# A minibinder against a MarR family regulator

The target was a MarR family winged helix-turn-helix transcriptional regulator from Micrococcales.

Target sequence: MKTDCYSTTIRSATRKVTGMYDAALKPAGITIAQLALLRRLSDETALSVEDLAKSAELERSTAARNVRLLEKQGLVSIGKSDSDRRAVTILLTTHGVETRHRSEPLWEQAQRDFEAKVGVDAANALRSLLQAV

Its site was mostly helical, spanning Arg15 to Lys26, Ala33 and Gln34, and Ser61 to Gln73, with loop residues Gly29 to Thr31 and Leu58. The binder was a helical protein of 94 residues, initially without a reliable predicted pose.

Starting binder: SSPAEERARDLLDRALHAFYAGDFDSILRLAREARRVSEDPALRALLADYVDHARAYRDFTGRSDADSDEDRERIERLEDRADDAFIRLYKSAL

Backbone model:
Amino acid sequence: MKTDCYSTTIRSATRKVTGMYDAALKPAGITIAQLALLRRLSDETALSVEDLAKSAELERSTAARNVRLLEKQGLVSIGKSDSDRRAVTILLTTHGVETRHRSEPLWEQAQRDFEAKVGVDAANALRSLLQAV
Amino acid sequence: SSPAEERARDLLDRALHAFYAGDFDSILRLAREARRVSEDPALRALLADYVDHARAYRDFTGRSDADSDEDRERIERLEDRADDAFIRLYKSAL
Repeated sequence: MKTDCYSTTIRSATRKVTGMYDAALKPAGITIAQLALLRRLSDETALSVEDLAKSAELERSTAARNVRLLEKQGLVSIGKSDSDRRAVTILLTTHGVETRHRSEPLWEQAQRDFEAKVGVDAANALRSLLQAV
Repeated sequence: SSPAEERARDLLDRALHAFYAGDFDSILRLAREARRVSEDPALRALLADYVDHARAYRDFTGRSDADSDEDRERIERLEDRADDAFIRLYKSAL
């Protein structure tokens, strides 16, 4: 067919954009998927895996796996709820807060690089269009 | 950097995206291909280690009903071991 499938086109674009952001974040030692989670977490108020998964629009098992990777890198600490021993709670460590802080200018540069690549007006229009789906 | 190393790196980047998606079949496929093309003995060993753990996980889950607490615990342990092997691989390749 001459017209590319919308699903295939978006999947390809997702891979390319994610790669661009991951490359930009490399000096902070995290990926864009990890930064997205760190932004939803706090060093003061623990969050459950269920709530993190909901806010990040991830399957619970995917969220749990990503949290485990963050813990292995020392970016989060994992605890258990007193009221439900199966409930896992998550806090940023000091290293997690510092890493999120270091990543912020890198992420801002990736934002600018994306806008330079597609044009600022087109980038804003794309954001609006994708929110409609 | 050689063309083989560049291709192996590309395959690993794609495997990382599949890892966050929880797509074990894609991770395994991409890791096997990266192992075939890599000329770095250390990277090849890490890839082989991941492939072994990922296969153990997939083989058990393909046979298991997960009907008992023991089966569920074994599935979790096999998944944890596969994830640990991937993390070692990813940290080395980064």

All structures and outcomes were computed, and none was measured. Each round made substitutions in the incumbent, the best binder up to that point.

## Helices 2 and 3 and the binder's tail

Round 1 tried p.Tyr57Glu, and the modelled interaction got weaker. An acid replaced an aromatic ring in helix 3, but neither version docked reliably, so no contact explained the decline.

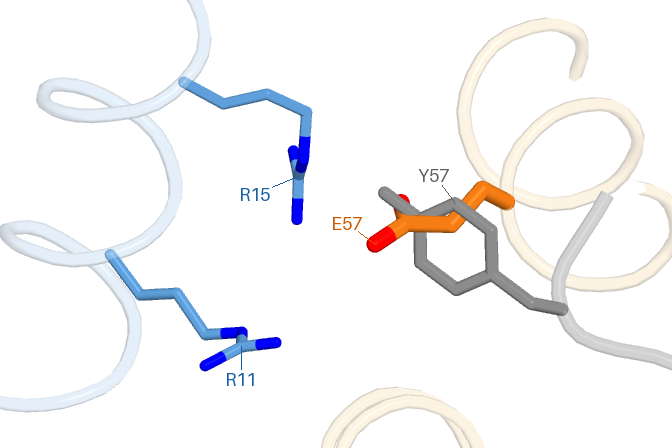
The p.Tyr57Glu substitution with target Arg11 and Arg15, showing the old side chain in gray, the new in orange and target residues in blue. Throughout, dashed lines are the polar contacts of just the one model drawn; the description keeps to bonds found in a majority of the models.

In round 2, p.Phe24Tyr weakened the modelled interaction. It added a hydroxyl to a ring in helix 2, and the pose remained too uncertain to interpret.

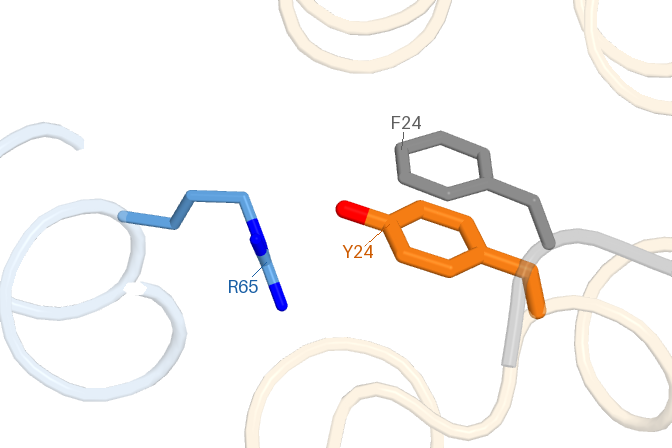
The p.Phe24Tyr substitution with target Arg65.

Round 3 combined p.Ile27Ser/p.Tyr57Glu/p.Ala93Val, and the modelled interaction became much stronger, making this the incumbent. A credible pose emerged, with binder Glu57 forming a salt bridge to target Arg65. Binder Val93, in helix 4, grazed target Lys26, while Ser27, in helix 2, made no consistent contact. The charge pairing made chemical sense, but Glu57 alone had been unfavorable, so the gain apparently needed one or both of its companions.

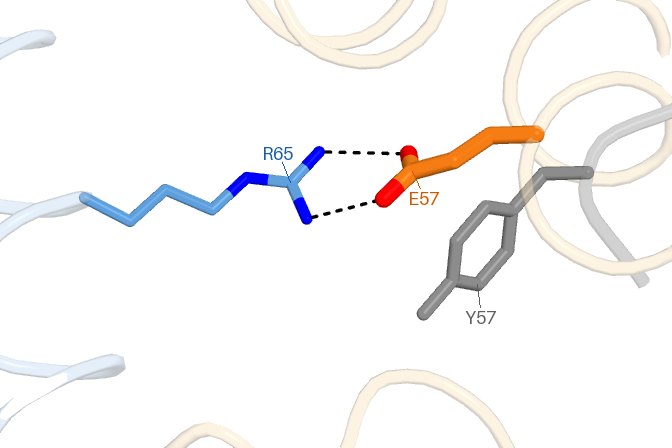
The p.Tyr57Glu substitution with target Arg65.

## The face opposite target Thr18, Thr62 and Arg65

With p.His17Asn in round 4, the modelled interaction got much weaker. Binder His17, in helix 1, had only brushed target Thr18, yet the smaller amide left no reliable pose. So light a contact did not account for the loss.

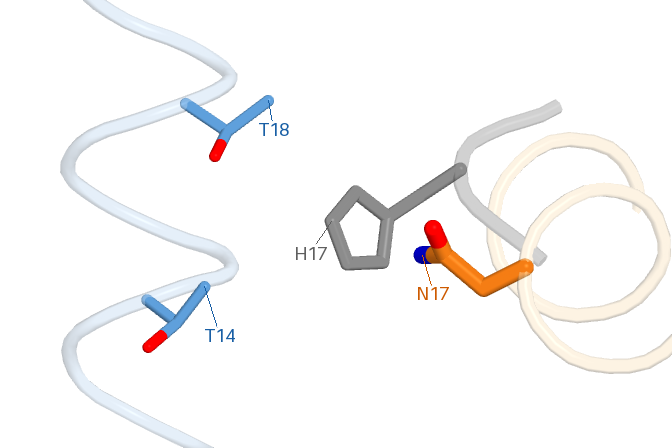
The p.His17Asn substitution with target Thr14 and Thr18.

Round 5 applied p.Phe24Tyr to the current incumbent and greatly weakened the modelled interaction. Binder Phe24 had rested against target Arg65, a common pairing for an aromatic ring. Tyrosine kept the ring, so it was unclear why the pose became uncertain.

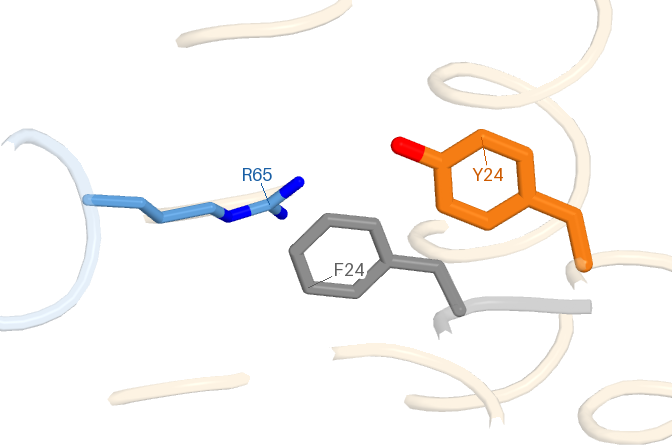
The p.Phe24Tyr substitution with target Arg65.

Round 6 introduced p.Asp10Glu/p.Ala21Gly/p.Glu79Met, leaving the modelled interaction far weaker. In helix 1, Asp10 had made no lasting contact and Ala21 had skimmed target Thr62. Binder Glu79, in helix 4, had lain against target Arg65 and formed a salt bridge with Arg68. The variant had no dependable pose, perhaps because methionine could not supply that charge, though the substitutions were not separated.

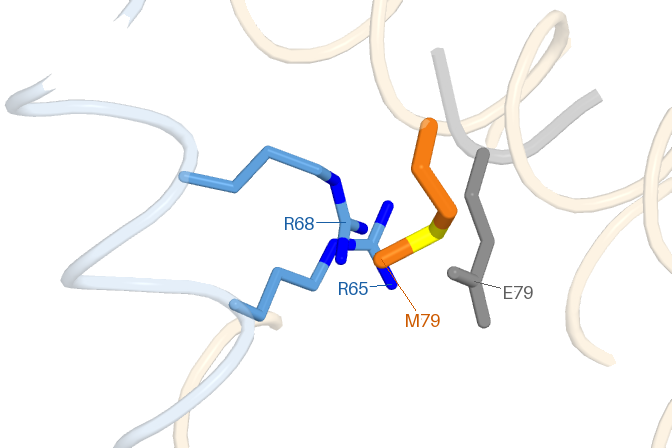
The p.Glu79Met substitution with target Arg65 and Arg68.

## Helices 1 and 4 around target Gln34 and Leu69

In round 7, p.Ala21Gly/p.Tyr90Gln strengthened the modelled interaction, and both were carried forward. Binder Gly21 grazed target Thr62 just as alanine had. In helix 4, Tyr90 had packed against target Thr31 and hydrogen-bonded to Gln34 and the Gly29 backbone, whereas Gln90 only brushed Thr31, Gln34 and Gln73. Binder Ile87 gained packing against target Gln73, and binder Arg58 came close to the like-charged target Arg65. Removing the bulky ring may have let helix 4 settle differently, but neither substitution could be credited alone.

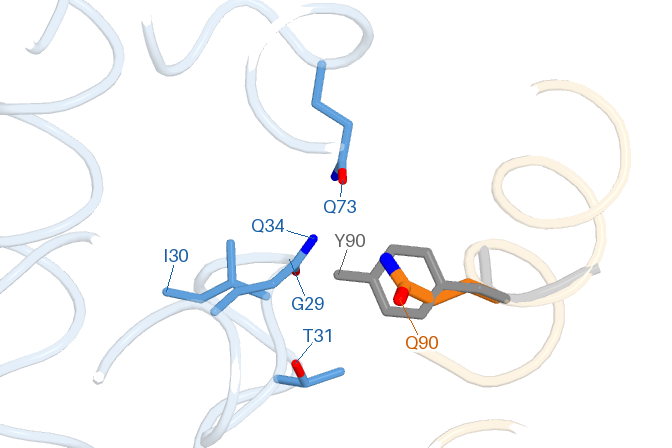
The p.Tyr90Gln substitution with target Gly29, Ile30, Thr31, Gln34 and Gln73.

Round 8 tested p.Tyr20Glu/p.Ile87Ala/p.Gln90Phe, and the modelled interaction weakened sharply. Binder Tyr20, in helix 1, had packed against target Ala33, Gln34 and Leu69, with a hydrogen bond to Gln34 and a backbone hydrogen bond involving Asn66. Binder Ile87 had covered target Leu69, Lys72 and Gln73. Glutamate and alanine offered less nonpolar surface, while Phe90 replaced a lightly engaged amide with a ring. Any of these could have contributed to the loss of a settled pose.

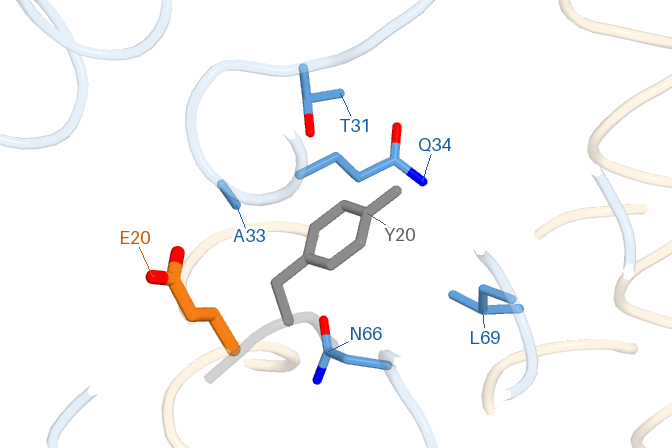
The p.Tyr20Glu substitution with target Thr31, Ala33, Gln34, Asn66 and Leu69.

After p.Phe24Ile/p.Asp83Arg/p.Val93Leu in round 9, the modelled interaction was much weaker. Binder Ile24 still packed against target Arg65, and Leu93 kept the backbone hydrogen bond that Val93 had by then made with target Lys26. In helix 4, Asp83 had formed salt bridges with target Arg65 and Arg68 and touched Leu69 and Lys72, but Arg83 merely lay against Arg68 and Leu69. Binder Glu57, Arg58 and Glu79 also lost their contacts with target Arg65, although binder Leu94 reached target Gly29. Reversing a charge beside this basic patch was the likeliest cause, though it was not tested alone.

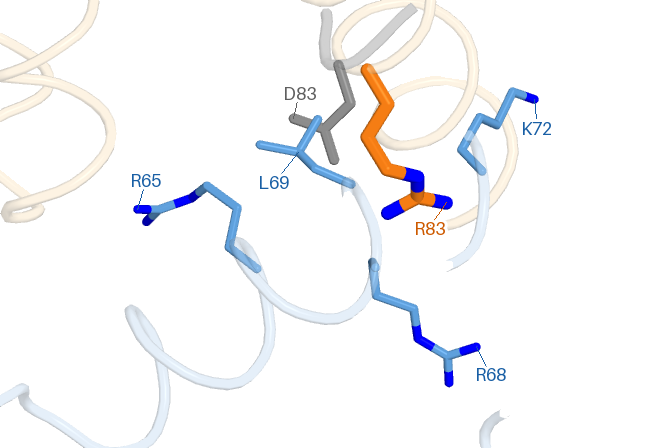
The p.Asp83Arg substitution with target Arg65, Arg68, Leu69 and Lys72.

Round 10 repeated p.His17Asn on the current incumbent, and the modelled interaction became far weaker. Binder His17 had now been packing against target Thr18, and asparagine again gave no reliable pose, suggesting that the shorter amide could not stand in for imidazole.

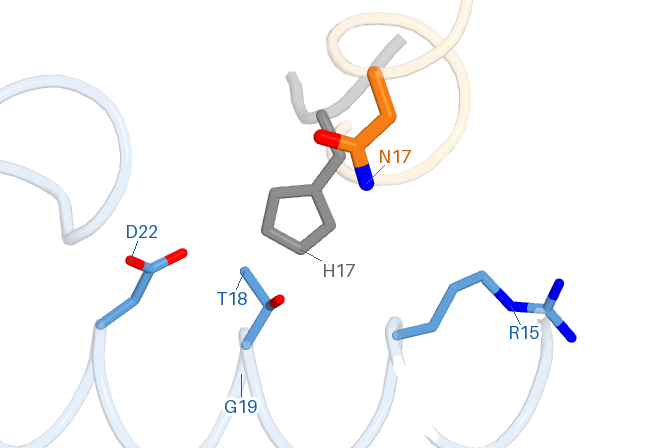
The p.His17Asn substitution with target Arg15, Thr18, Gly19 and Asp22.

The substitutions of round 11, p.Phe19Met/p.Phe86Leu/p.Leu94Gly, greatly weakened the modelled interaction. Binder Phe19 in helix 1 and Phe86 in helix 4 had both pressed on target Leu69, with Phe19 also meeting Arg65. The binder's terminal Leu94 had rested on target Ile30 and Thr31. Docking became uncertain, plausibly through the combined loss of the rings and the terminal side chain.

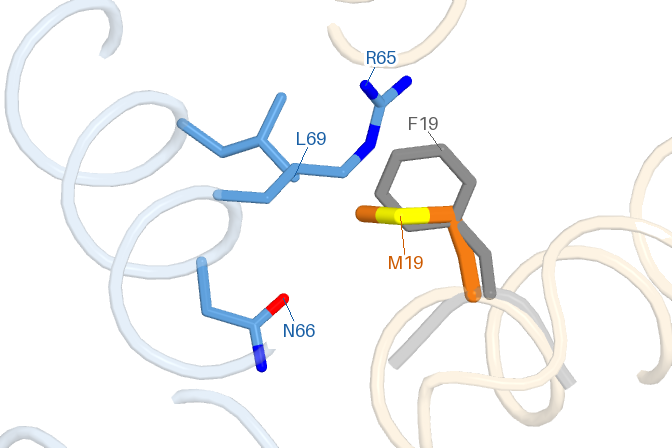
The p.Phe19Met substitution with target Arg65, Asn66 and Leu69.

Round 12 paired p.Ile87Ser/p.Gln90Lys, and a much weaker modelled interaction followed, without a dependable pose. Serine was probably too small and polar to replace isoleucine against target Leu69, Lys72 and Gln73. Lysine also added positive charge near an already basic surface, so either could have been responsible.

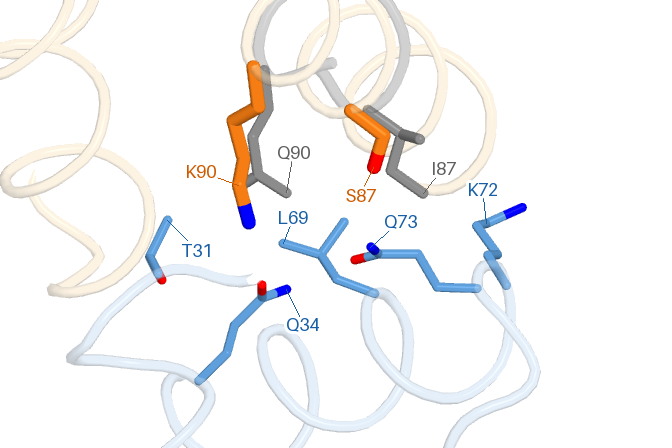
The p.Ile87Ser/p.Gln90Lys substitutions with target Thr31, Gln34, Leu69, Lys72 and Gln73.

For round 13, p.Gln90Leu was made alone, and the modelled interaction got far weaker. The binder adopted another pose, with Leu90 against target Val49, Ala64 and Val67, away from the glutamine's neighbors Thr31, Gln34 and Gln73. A nonpolar side chain may have suited that polar pocket poorly and favored a competing hydrophobic patch.

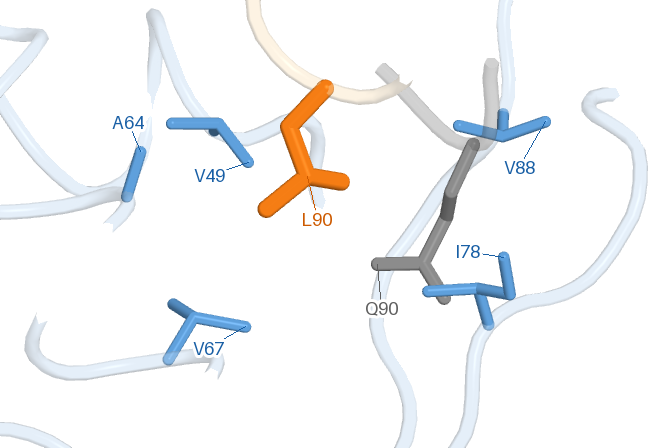
The p.Gln90Leu substitution with target Val49, Ala64, Val67, Ile78 and Val88.

## The helix 1–2 turn and its neighbors

Round 14 tried p.Phe24Tyr on the current incumbent, and the modelled interaction got stronger, so the tyrosine was kept. It packed against target Arg65 as phenylalanine had. Binder Arg58 no longer sat near that arginine, possibly easing repulsion, and binder Leu94 exchanged target Thr31 for Gly29. This background differed from round 5 only by p.Ala21Gly/p.Tyr90Gln, so the hydroxyl's effect appeared to depend on context.

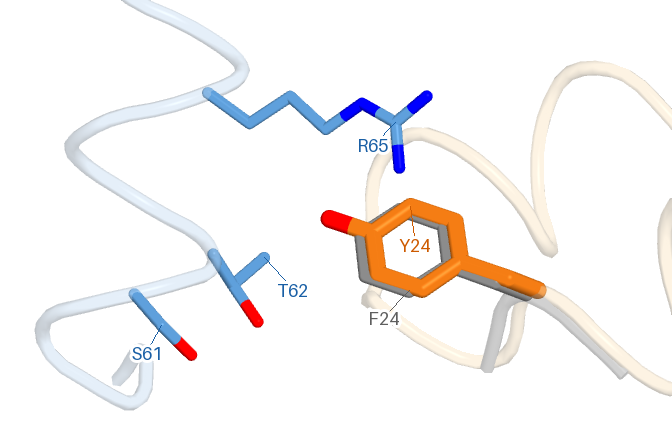
The p.Phe24Tyr substitution with target Ser61, Thr62 and Arg65.

In round 15, p.His17Phe made the modelled interaction much weaker. Binder His17 had both packed against target Thr18 and hydrogen-bonded to Asp22. Phenylalanine offered a ring without that bonding ability and gave no reliable pose. Together with the asparagine results, this suggested that both shape and polarity mattered.

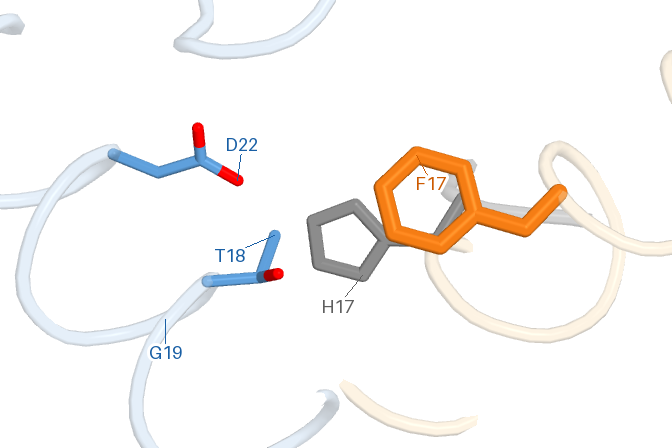
The p.His17Phe substitution with target Thr18, Gly19 and Asp22.

Round 16 placed p.Gly22Gln in the turn, and the modelled interaction weakened considerably. Binder Gln22 packed against target Thr62, which glycine had only grazed. Binder His17 and Leu94 gained packing against target Arg15 and Lys26 respectively, and binder Gln90 hydrogen-bonded to target Gln73. However, binder Tyr20 lost its packing against target Leu69 and its backbone hydrogen bond with Asn66. The added side chain may have displaced this central contact in exchange for peripheral ones.

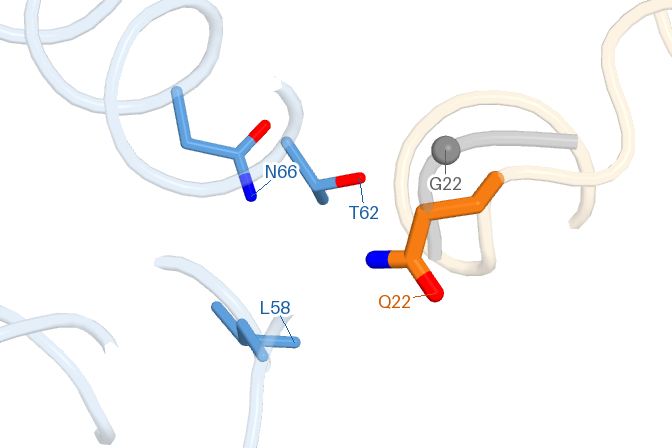
The p.Gly22Gln substitution with target Leu58, Thr62 and Asn66.

## The interface as a whole

The best design came from round 14 and carried p.Ala21Gly/p.Phe24Tyr/p.Ile27Ser/p.Tyr57Glu/p.Tyr90Gln/p.Ala93Val. Its modelled interaction was far stronger than the starting binder's, and its interface was predicted with confidence.

Final binder: SSPAEERARDLLDRALHAFYGGDYDSSLRLAREARRVSEDPALRALLADYVDHARAERDFTGRSDADSDEDRERIERLEDRADDAFIRLQKSVL

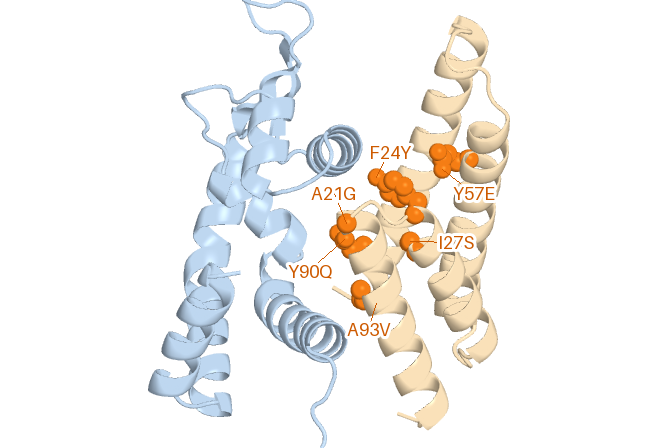
The final complex, with the target in pale blue, the binder in pale orange and side chains that differ from the start as orange spheres.

The predictions favored large nonpolar or aromatic side chains around target Leu69, supplied by binder Phe19, Tyr20, Phe86 and Ile87, with Leu94 against the target's Gly29–Ile30 loop. They also favored acids facing the basic residues: binder Glu79 paired with target Arg68, Asp83 with Arg65, Asp80 and Asp84 with Lys72, and Asp10 with Arg15. The evidence for these positions came from combined substitutions or contacts alone. The earlier salt bridge from binder Glu57 was not among the final contacts.

Single substitutions supported histidine at binder position 17, facing target Thr18 and Asp22, glycine at 22, and glutamine over leucine at 90, where it finally hydrogen-bonded to target Gln34, as did binder Tyr20. Position 24 held a ring against target Arg65, with tyrosine preferred only in the later background. The predictions argued against removing acids from helix 4, thinning the packing around target Leu69, or adding bulk to the binder's turn.